# Shaping a minibinder against a bacterial HEAT repeat protein

The target was a bacterial HEAT repeat domain-containing protein, or possibly one domain of it. Its binding site was a mostly helical surface of mixed aromatic, aliphatic and polar side chains.

Target sequence: MRQHCSSSASRSLRFWLPCFIATVLLCSCQGPNYKVSDRGPWAGLASEEPVVRTQTIHAIAGTLNRNLAPLLFPLLNDRDKWVRLNARSTILLLAGERKDSAPKYDYLAPPRARRYAVSDHQQWWNRLSSPALLSP

Starting minibinder, 66 residues: KKKRKRERLYYMISALFILKRLGVDPDALAKAAEAVVDYAKRAAESDDDDDDELEDKIFRLFDSLL

In silico complex, binder last:
Amino acid sequence: MRQHCSSSASRSLRFWLPCFIATVLLCSCQGPNYKVSDRGPWAGLASEEPVVRTQTIHAIAGTLNRNLAPLLFPLLNDRDKWVRLNARSTILLLAGERKDSAPKYDYLAPPRARRYAVSDHQQWWNRLSSPALLSP
Amino acid sequence: KKKRKRERLYYMISALFILKRLGVDPDALAKAAEAVVDYAKRAAESDDDDDDELEDKIFRLFDSLL
């Protein structure tokens, strides 16, 4: 039973908001981004050579630009374990003091688990980037 | 081609710099750095694939720091 939605909210929404909910989900929650950047200054992330992918990750680390961290999440499912390690290390570096709240990550996990790790880190990062709902 | 060992060494050195910037335990980082030096010395002495076990050990050392 994996529908996940709370049934308590469905009473007020079930008649005319299924379309609205689907639209919001399509606009807001498109699902994880598994596509590696293949254009612009960070196109090396999509290189066939693991060393070039790693060089590009290291360049991103050197910027200390937090906005670049989402480019690294797809690399958590990279076929090369060293690329995965360098990508996760850089994600933690860009997270700064928030790195202690990062999801667990198994660098040697099979591909299915690595895809979950991509999603987990994207959700975690979105929580870090959102202003606190109660913040004045 | 035997440039694979140079690429592996690059990955390890890149990770060491990132871990240093992360502020991990200096003693543990020094241990990982010693293993990377051992890898570099073995790669200089031989071009074969005998270093896979040392590579895996180094990988696990880095994993333990993250």

The binder's first helix ran from target Val51 past His58 to Leu93, while its third met target Lys81, Trp82, Leu85 and Tyr107. All structures and binding outcomes were computed, and none was measured in the laboratory. Each mutant carried swaps in the binder and was compared with the working design, the best one up to that point.

## p.Ile58Gln and p.Phe59Met

Together, p.Ile58Gln and p.Phe59Met were predicted to be strongly unfavorable for binding. In the third helix, Phe59 had lain against target Lys81, Trp82, Leu85, Tyr107 and Leu108. Methionine lost Leu108, and neither its backbone hydrogen bond to Tyr107 nor closer contact between Gln58 and target Trp82 compensated. A flexible chain may have filled this patch less well than a ring.

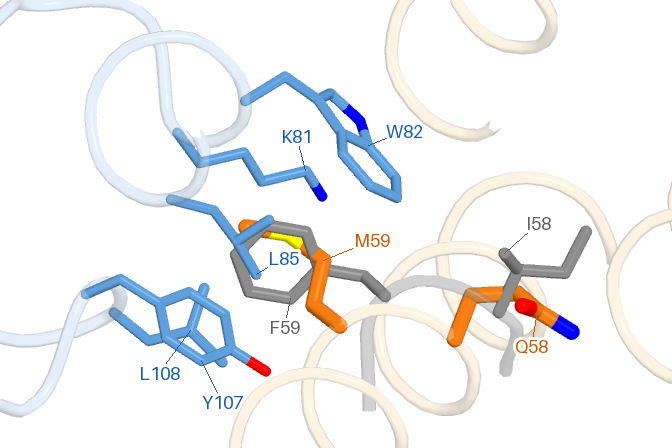
The swaps p.Phe59Met and p.Ile58Gln beside target Lys81, Trp82, Leu85, Tyr107 and Leu108, with old side chains gray, new ones orange and target residues blue. Here and below, any dashes link polar atoms that lie close in one sampled model; a bond that most other predictions lack is treated as absent in the text.

## p.Ile18Val and p.Arg21Ala

With p.Ile18Val and p.Arg21Ala in the first helix, the modelled binder bound about as tightly as the working design. Valine preserved isoleucine's hydrophobic contact with target Ser89 and Leu93, while Ala21 kept Leu93 but no longer reached Leu64. Binder Ser14 also lost its hydrogen bonds to target His58 and Asn86, suggesting that these were dispensable.

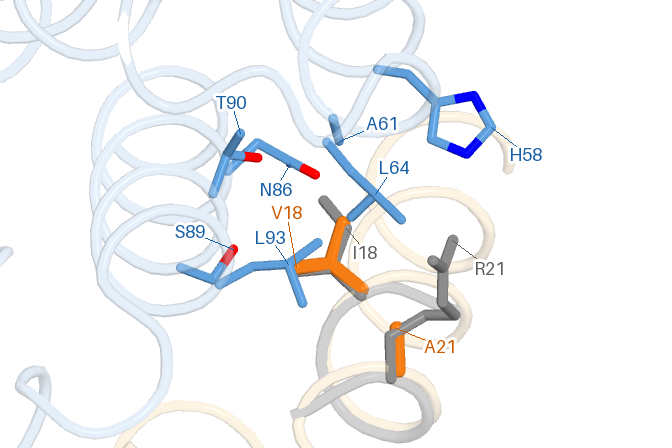
The swaps p.Ile18Val and p.Arg21Ala near target Leu64, Ser89 and Leu93.

## p.Arg8Thr

The swap p.Arg8Thr produced tighter predicted binding and entered the working design. In the first helix, arginine had only grazed target Asp80 and Trp82, and threonine grazed Trp82 alone. These faint contacts did not explain the gain.

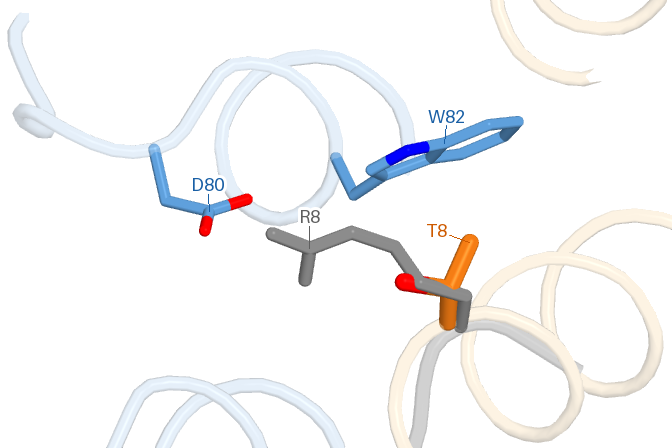
The swap p.Arg8Thr beside target Asp80 and Trp82.

## p.Glu7Leu and p.Leu66Lys

The mutant with p.Glu7Leu and p.Leu66Lys lost much of its predicted affinity. Leu7 stayed against target Val51 and removed a negative charge near target Glu49, a seemingly benign change. At the binder's C-terminus, however, Leu66 had rested on target Leu85, Ser89 and Tyr107, whereas lysine merely brushed Leu92. Losing this hydrophobic contact was the likelier cause.

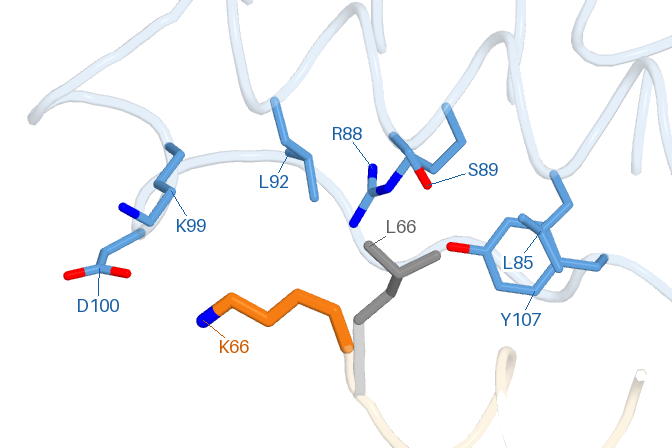
The swap p.Leu66Lys near target Leu85, Ser89, Leu92 and Tyr107.

## p.Ile18Ser and p.Ile58Leu

In silico, the affinity of the mutant with p.Ile18Ser and p.Ile58Leu declined sharply. Position 58 remained marginal to target Trp82, but position 18 traded nonpolar packing on target Ser89 for a hydrogen bond. Binder Ser14 and Phe17 also lost contacts with target His58. A small polar group probably supported this stretch of helix poorly.

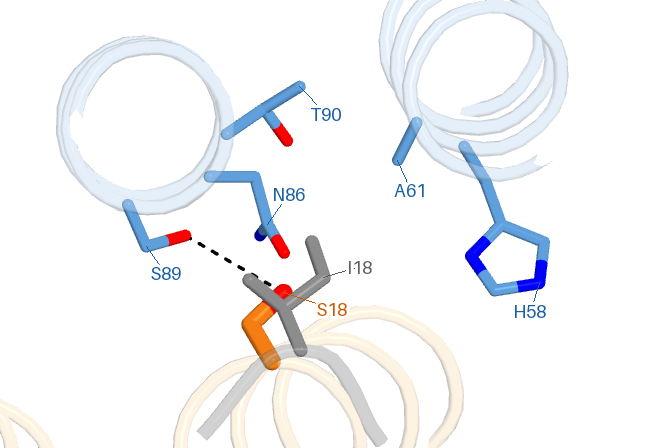
The swap p.Ile18Ser near target His58, Asn86 and Ser89.

## p.Ile18Gln and p.Phe59Tyr

With p.Ile18Gln and p.Phe59Tyr, the binder was predicted to hold the target less firmly. Gln18 stayed against target Ser89 and added a hydrogen bond to Thr90. Tyr59 bonded to the backbone of target Lys81 but lost Leu108. Burying polar groups costs them their water, and the new bonds may not have repaid that cost.

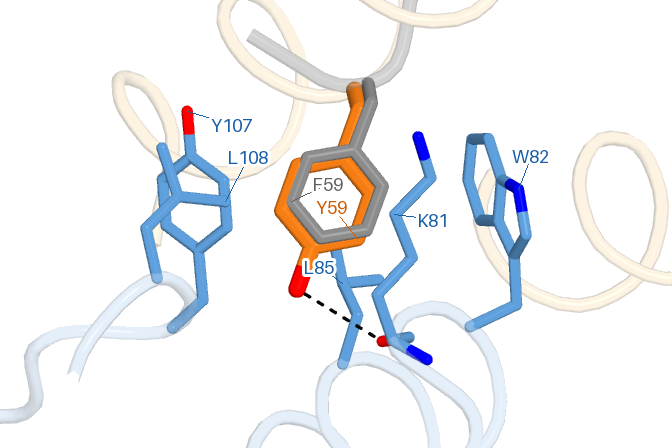
The swap p.Phe59Tyr among target Lys81, Trp82, Leu85, Tyr107 and Leu108.

## p.Glu7Asp and p.Tyr11Ser

The pair p.Glu7Asp and p.Tyr11Ser was favorable for predicted binding, and both swaps were carried forward. Asp7, like glutamate, touched target Val51 and lay near the like-charged Glu49. Ser11 gave up tyrosine's contacts with target Pro50, Val51 and Thr54, but kept Trp82 and a backbone hydrogen bond to Asn86.

Meanwhile, binder Lys3 formed a salt bridge with target Glu49, Thr8 settled on Trp82, and Ser14 packed against His58. The shorter side chains may have let the helix reseat, although neither swap was tested alone.

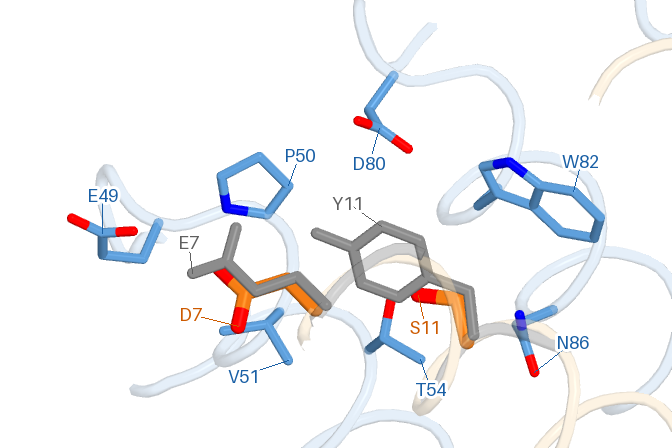
The swaps p.Tyr11Ser and p.Glu7Asp near target Glu49, Val51, Thr54, Trp82 and Asn86.

## p.Ser14Val

With p.Ser14Val, the modelled binder bound much as before, and the swap was set aside. Serine had hydrogen-bonded to target His58 and Asn86, whereas valine packed against both and against Thr54. Nonpolar contact apparently made an even exchange for the bonds.

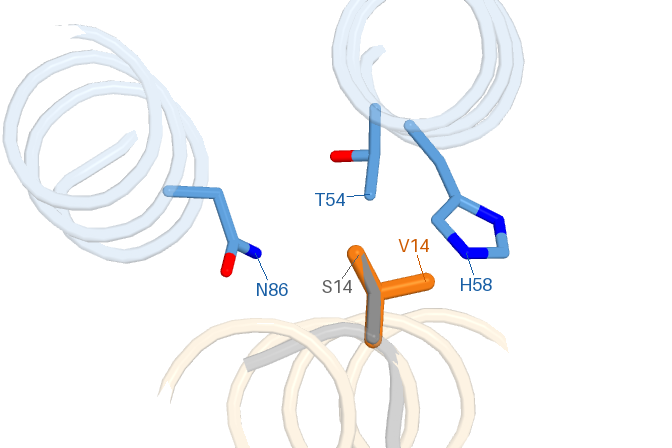
The swap p.Ser14Val among target Thr54, His58 and Asn86.

## p.Arg4Glu

The swap p.Arg4Glu left predicted binding essentially unaltered and was not kept. Neither side chain, near the start of the first helix, made lasting contact with the target, which probably explained the indifference to charge.

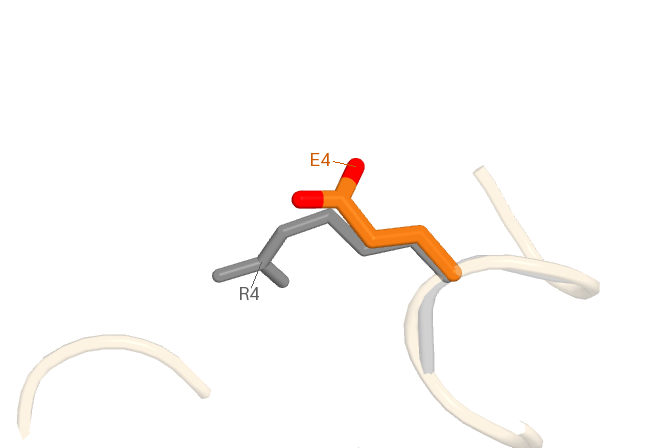
The swap p.Arg4Glu, with no target residue close enough to be drawn.

## p.Ser11Phe and p.Phe59Met

The mutant with p.Ser11Phe and p.Phe59Met lost a great deal of computed affinity. Phe11 reached target Pro50, Val51 and Thr54 but lost the backbone bond to Asn86. Met59 surrendered target Tyr107 and Leu108. Both mutants containing this methionine fared badly, casting suspicion on it without isolating it.

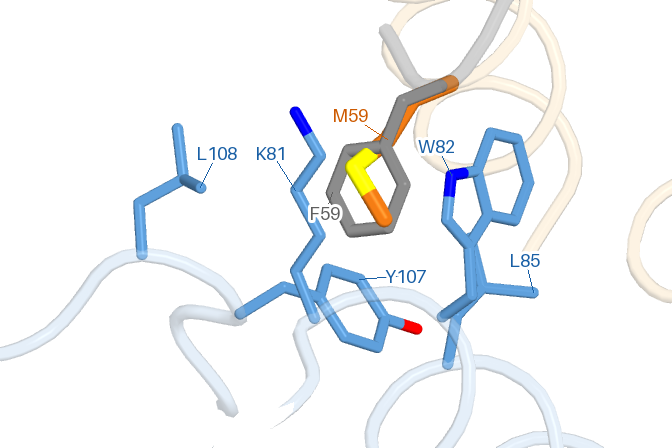
The swap p.Phe59Met beside target Lys81, Trp82, Leu85, Tyr107 and Leu108.

## p.Glu45Ala

In silico, the affinity of the p.Glu45Ala mutant was on par with the working design, which stayed unchanged. This position lay in the second helix, and neither glutamate nor alanine engaged the target steadily.

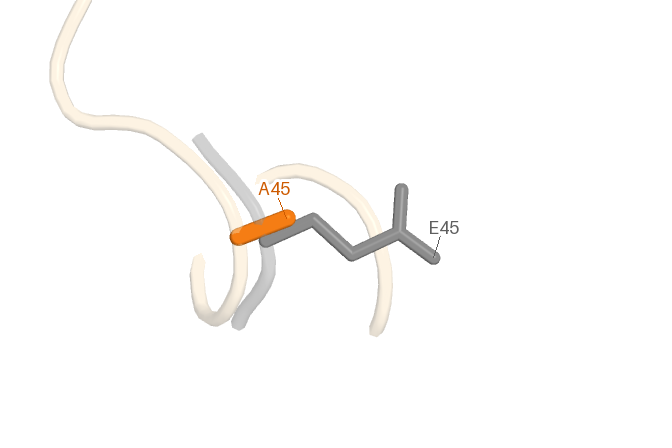
The swap p.Glu45Ala, with no target residue within drawing range.

## p.Ile58Tyr and p.Phe59Trp

With p.Ile58Tyr and p.Phe59Trp, the modelled binder held the target far less firmly. Tyr58, like isoleucine, hardly reached target Trp82. Trp59 gained a hydrogen bond to the backbone of target Lys81 but lost Leu108, while binder Ser14 and Ile18 lost packing on target His58 and Ala61, respectively. The added bulk may have shifted the binder.

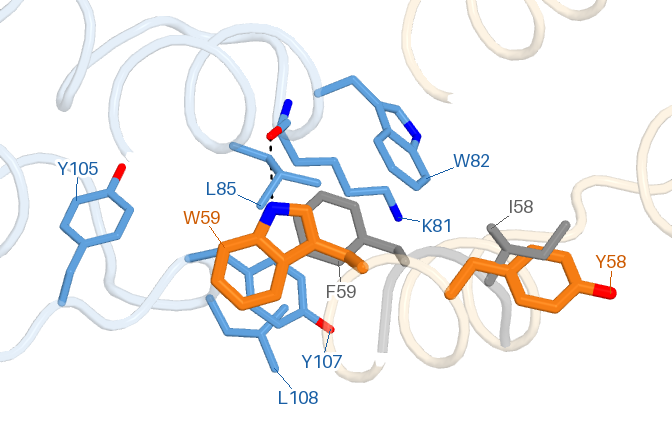
The swaps p.Phe59Trp and p.Ile58Tyr near target Lys81, Trp82, Leu85, Tyr107 and Leu108.

## p.Ser14Val and p.Asp63Val

Combining p.Ser14Val with p.Asp63Val was predicted to favor binding, and both joined the working design. Val14 again packed against target Thr54, His58 and Asn86. In the third helix, Val63 took over aspartate's contact with target Tyr107, plausibly suiting the aromatic ring better than a carboxylate did. Because p.Ser14Val alone had been neutral, the gain pointed to Val63, by itself or in concert with Val14.

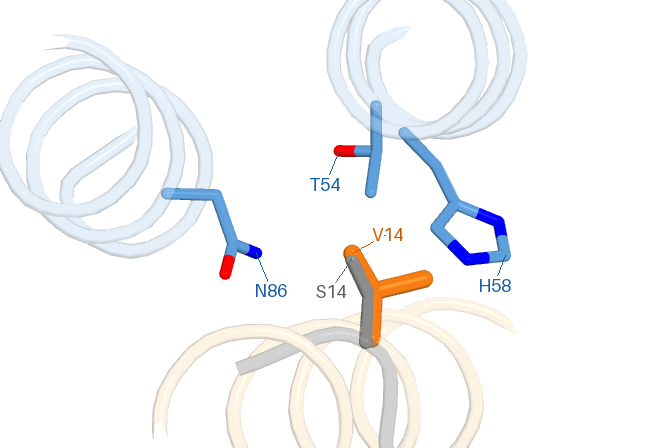
The swap p.Ser14Val against target Thr54, His58 and Asn86.

## p.Asp7Trp and p.Phe17Tyr

With p.Asp7Trp and p.Phe17Tyr, predicted binding was about as tight as before, and neither was retained. Trp7 stayed on target Val51 and removed the like charge near Glu49, but binder Lys3 lost its salt bridge there, perhaps cancelling any benefit. Tyr17 lay against target His58 as phenylalanine had.

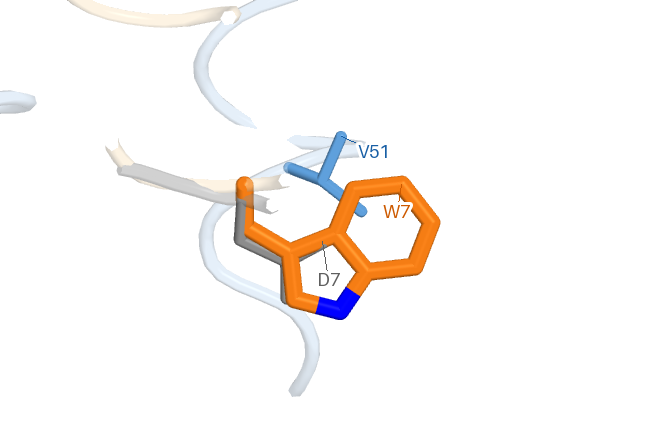
The swap p.Asp7Trp beside target Val51.

## p.Arg21Lys and p.Leu22Met

The swaps p.Arg21Lys and p.Leu22Met produced little change in computed binding and were set aside. Lys21 kept target Leu93 but lost Leu64 and arginine's hydrogen bond to the Ala61 backbone. Met22 kept target Leu93 and Lys99 but lost Ser89 and Leu92. This end of the first helix appeared forgiving of similar side chains.

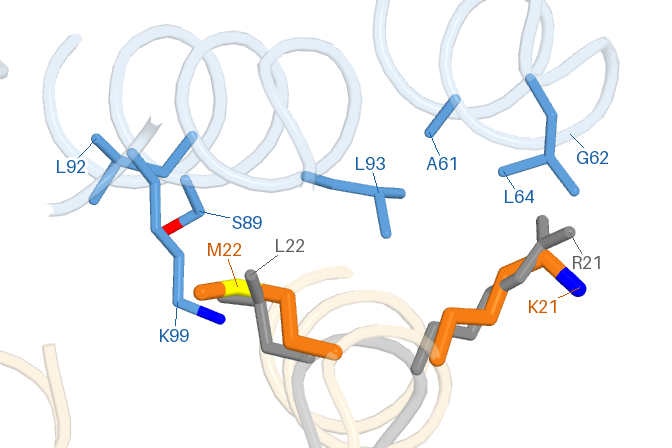
The swaps p.Leu22Met and p.Arg21Lys near target Ala61, Leu64, Leu92, Leu93 and Lys99.

## p.Ser11Tyr and p.Ala15Phe

The mutant with p.Ser11Tyr and p.Ala15Phe roughly kept its predicted affinity and was not adopted. Tyr11 recovered target Pro50, Val51 and Thr54, and Phe15 reached Leu85 and Ser89. However, binder Lys3 lost its salt bridge and Leu66 lost target Leu85. The rings seemed to gain contacts at the expense of others.

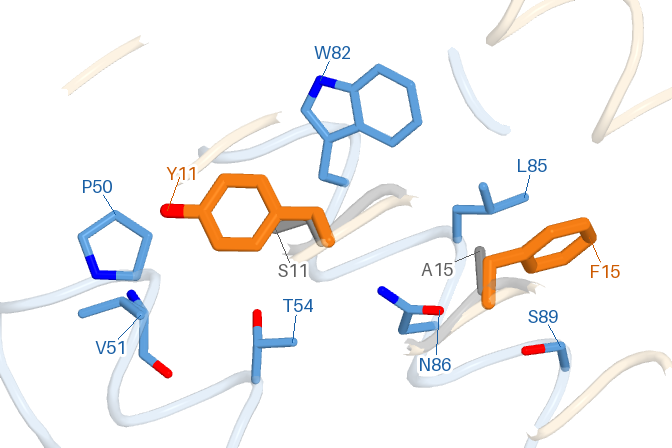
The swaps p.Ser11Tyr and p.Ala15Phe near target Val51, Thr54, Trp82, Leu85 and Ser89.

## p.Leu22Tyr and p.Phe59Leu

In silico, affinity declined with p.Leu22Tyr and p.Phe59Leu. Tyr22 lost target Ser89 while keeping Leu92, Leu93 and Lys99. Leu59 kept target Leu108 but lost Leu85, as did binder Leu66, and binder Glu55 disengaged from target Trp82. Leucine may have been too small to stand in for the ring, although Tyr22 could also have contributed.

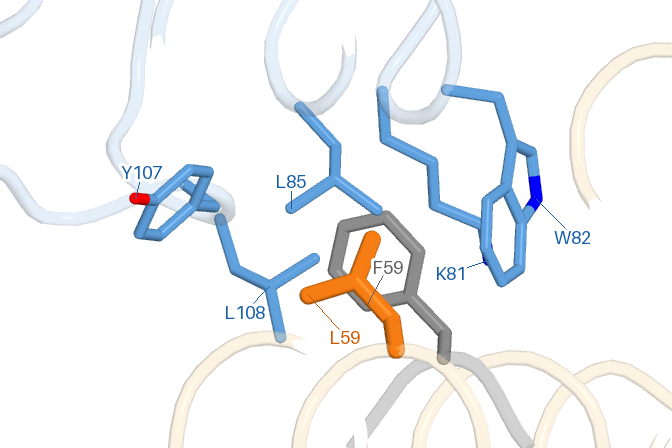
The swap p.Phe59Leu among target Lys81, Trp82, Leu85, Tyr107 and Leu108.

## What the target wanted

The best design combined p.Glu7Asp, p.Arg8Thr, p.Tyr11Ser, p.Ser14Val and p.Asp63Val, and was predicted to bind far better than the starting minibinder.

Final sequence: KKKRKRDTLYSMIVALFILKRLGVDPDALAKAAEAVVDYAKRAAESDDDDDDELEDKIFRLFVSLL

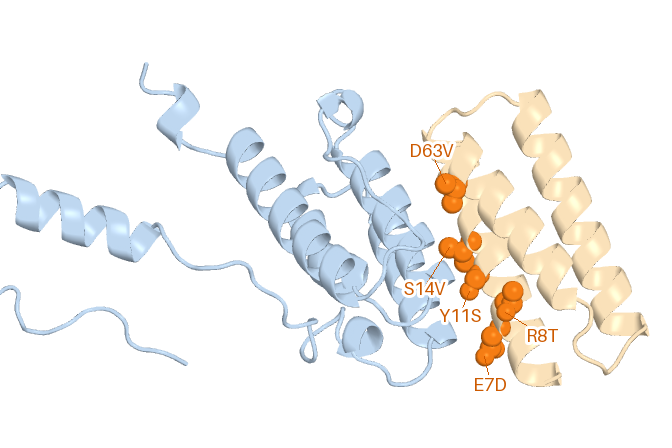
The final complex, with the target pale blue, the binder pale orange and side chains that differ from the start shown as orange spheres.

The predictions favored hydrophobic coverage of target Trp82, Leu85, Tyr107 and Leu108 by binder Phe59, Val63 and Leu66. Beside them, binder Glu55 hydrogen-bonded to target Trp82 and Asp56 paired with Lys81, although neither position was varied. Every mutant that replaced Phe59 fared worse, though each also carried a second swap.

Along the first helix, the models favored isoleucine or valine at position 18, against target Ser89, and threonine over arginine at 8. Small residues sufficed at 7 and 11, where they accompanied the salt bridge from binder Lys3 to target Glu49, and larger ones brought no gain. Binder Tyr10, Met12, Val14, Phe17, Arg21 and Leu22 extended the contact surface, while positions 4 and 45 lay outside it.

On these predictions, the changes to avoid were replacing Phe59, putting a polar residue at 18 or lysine at 66, and trading close hydrophobic packing for a new hydrogen bond.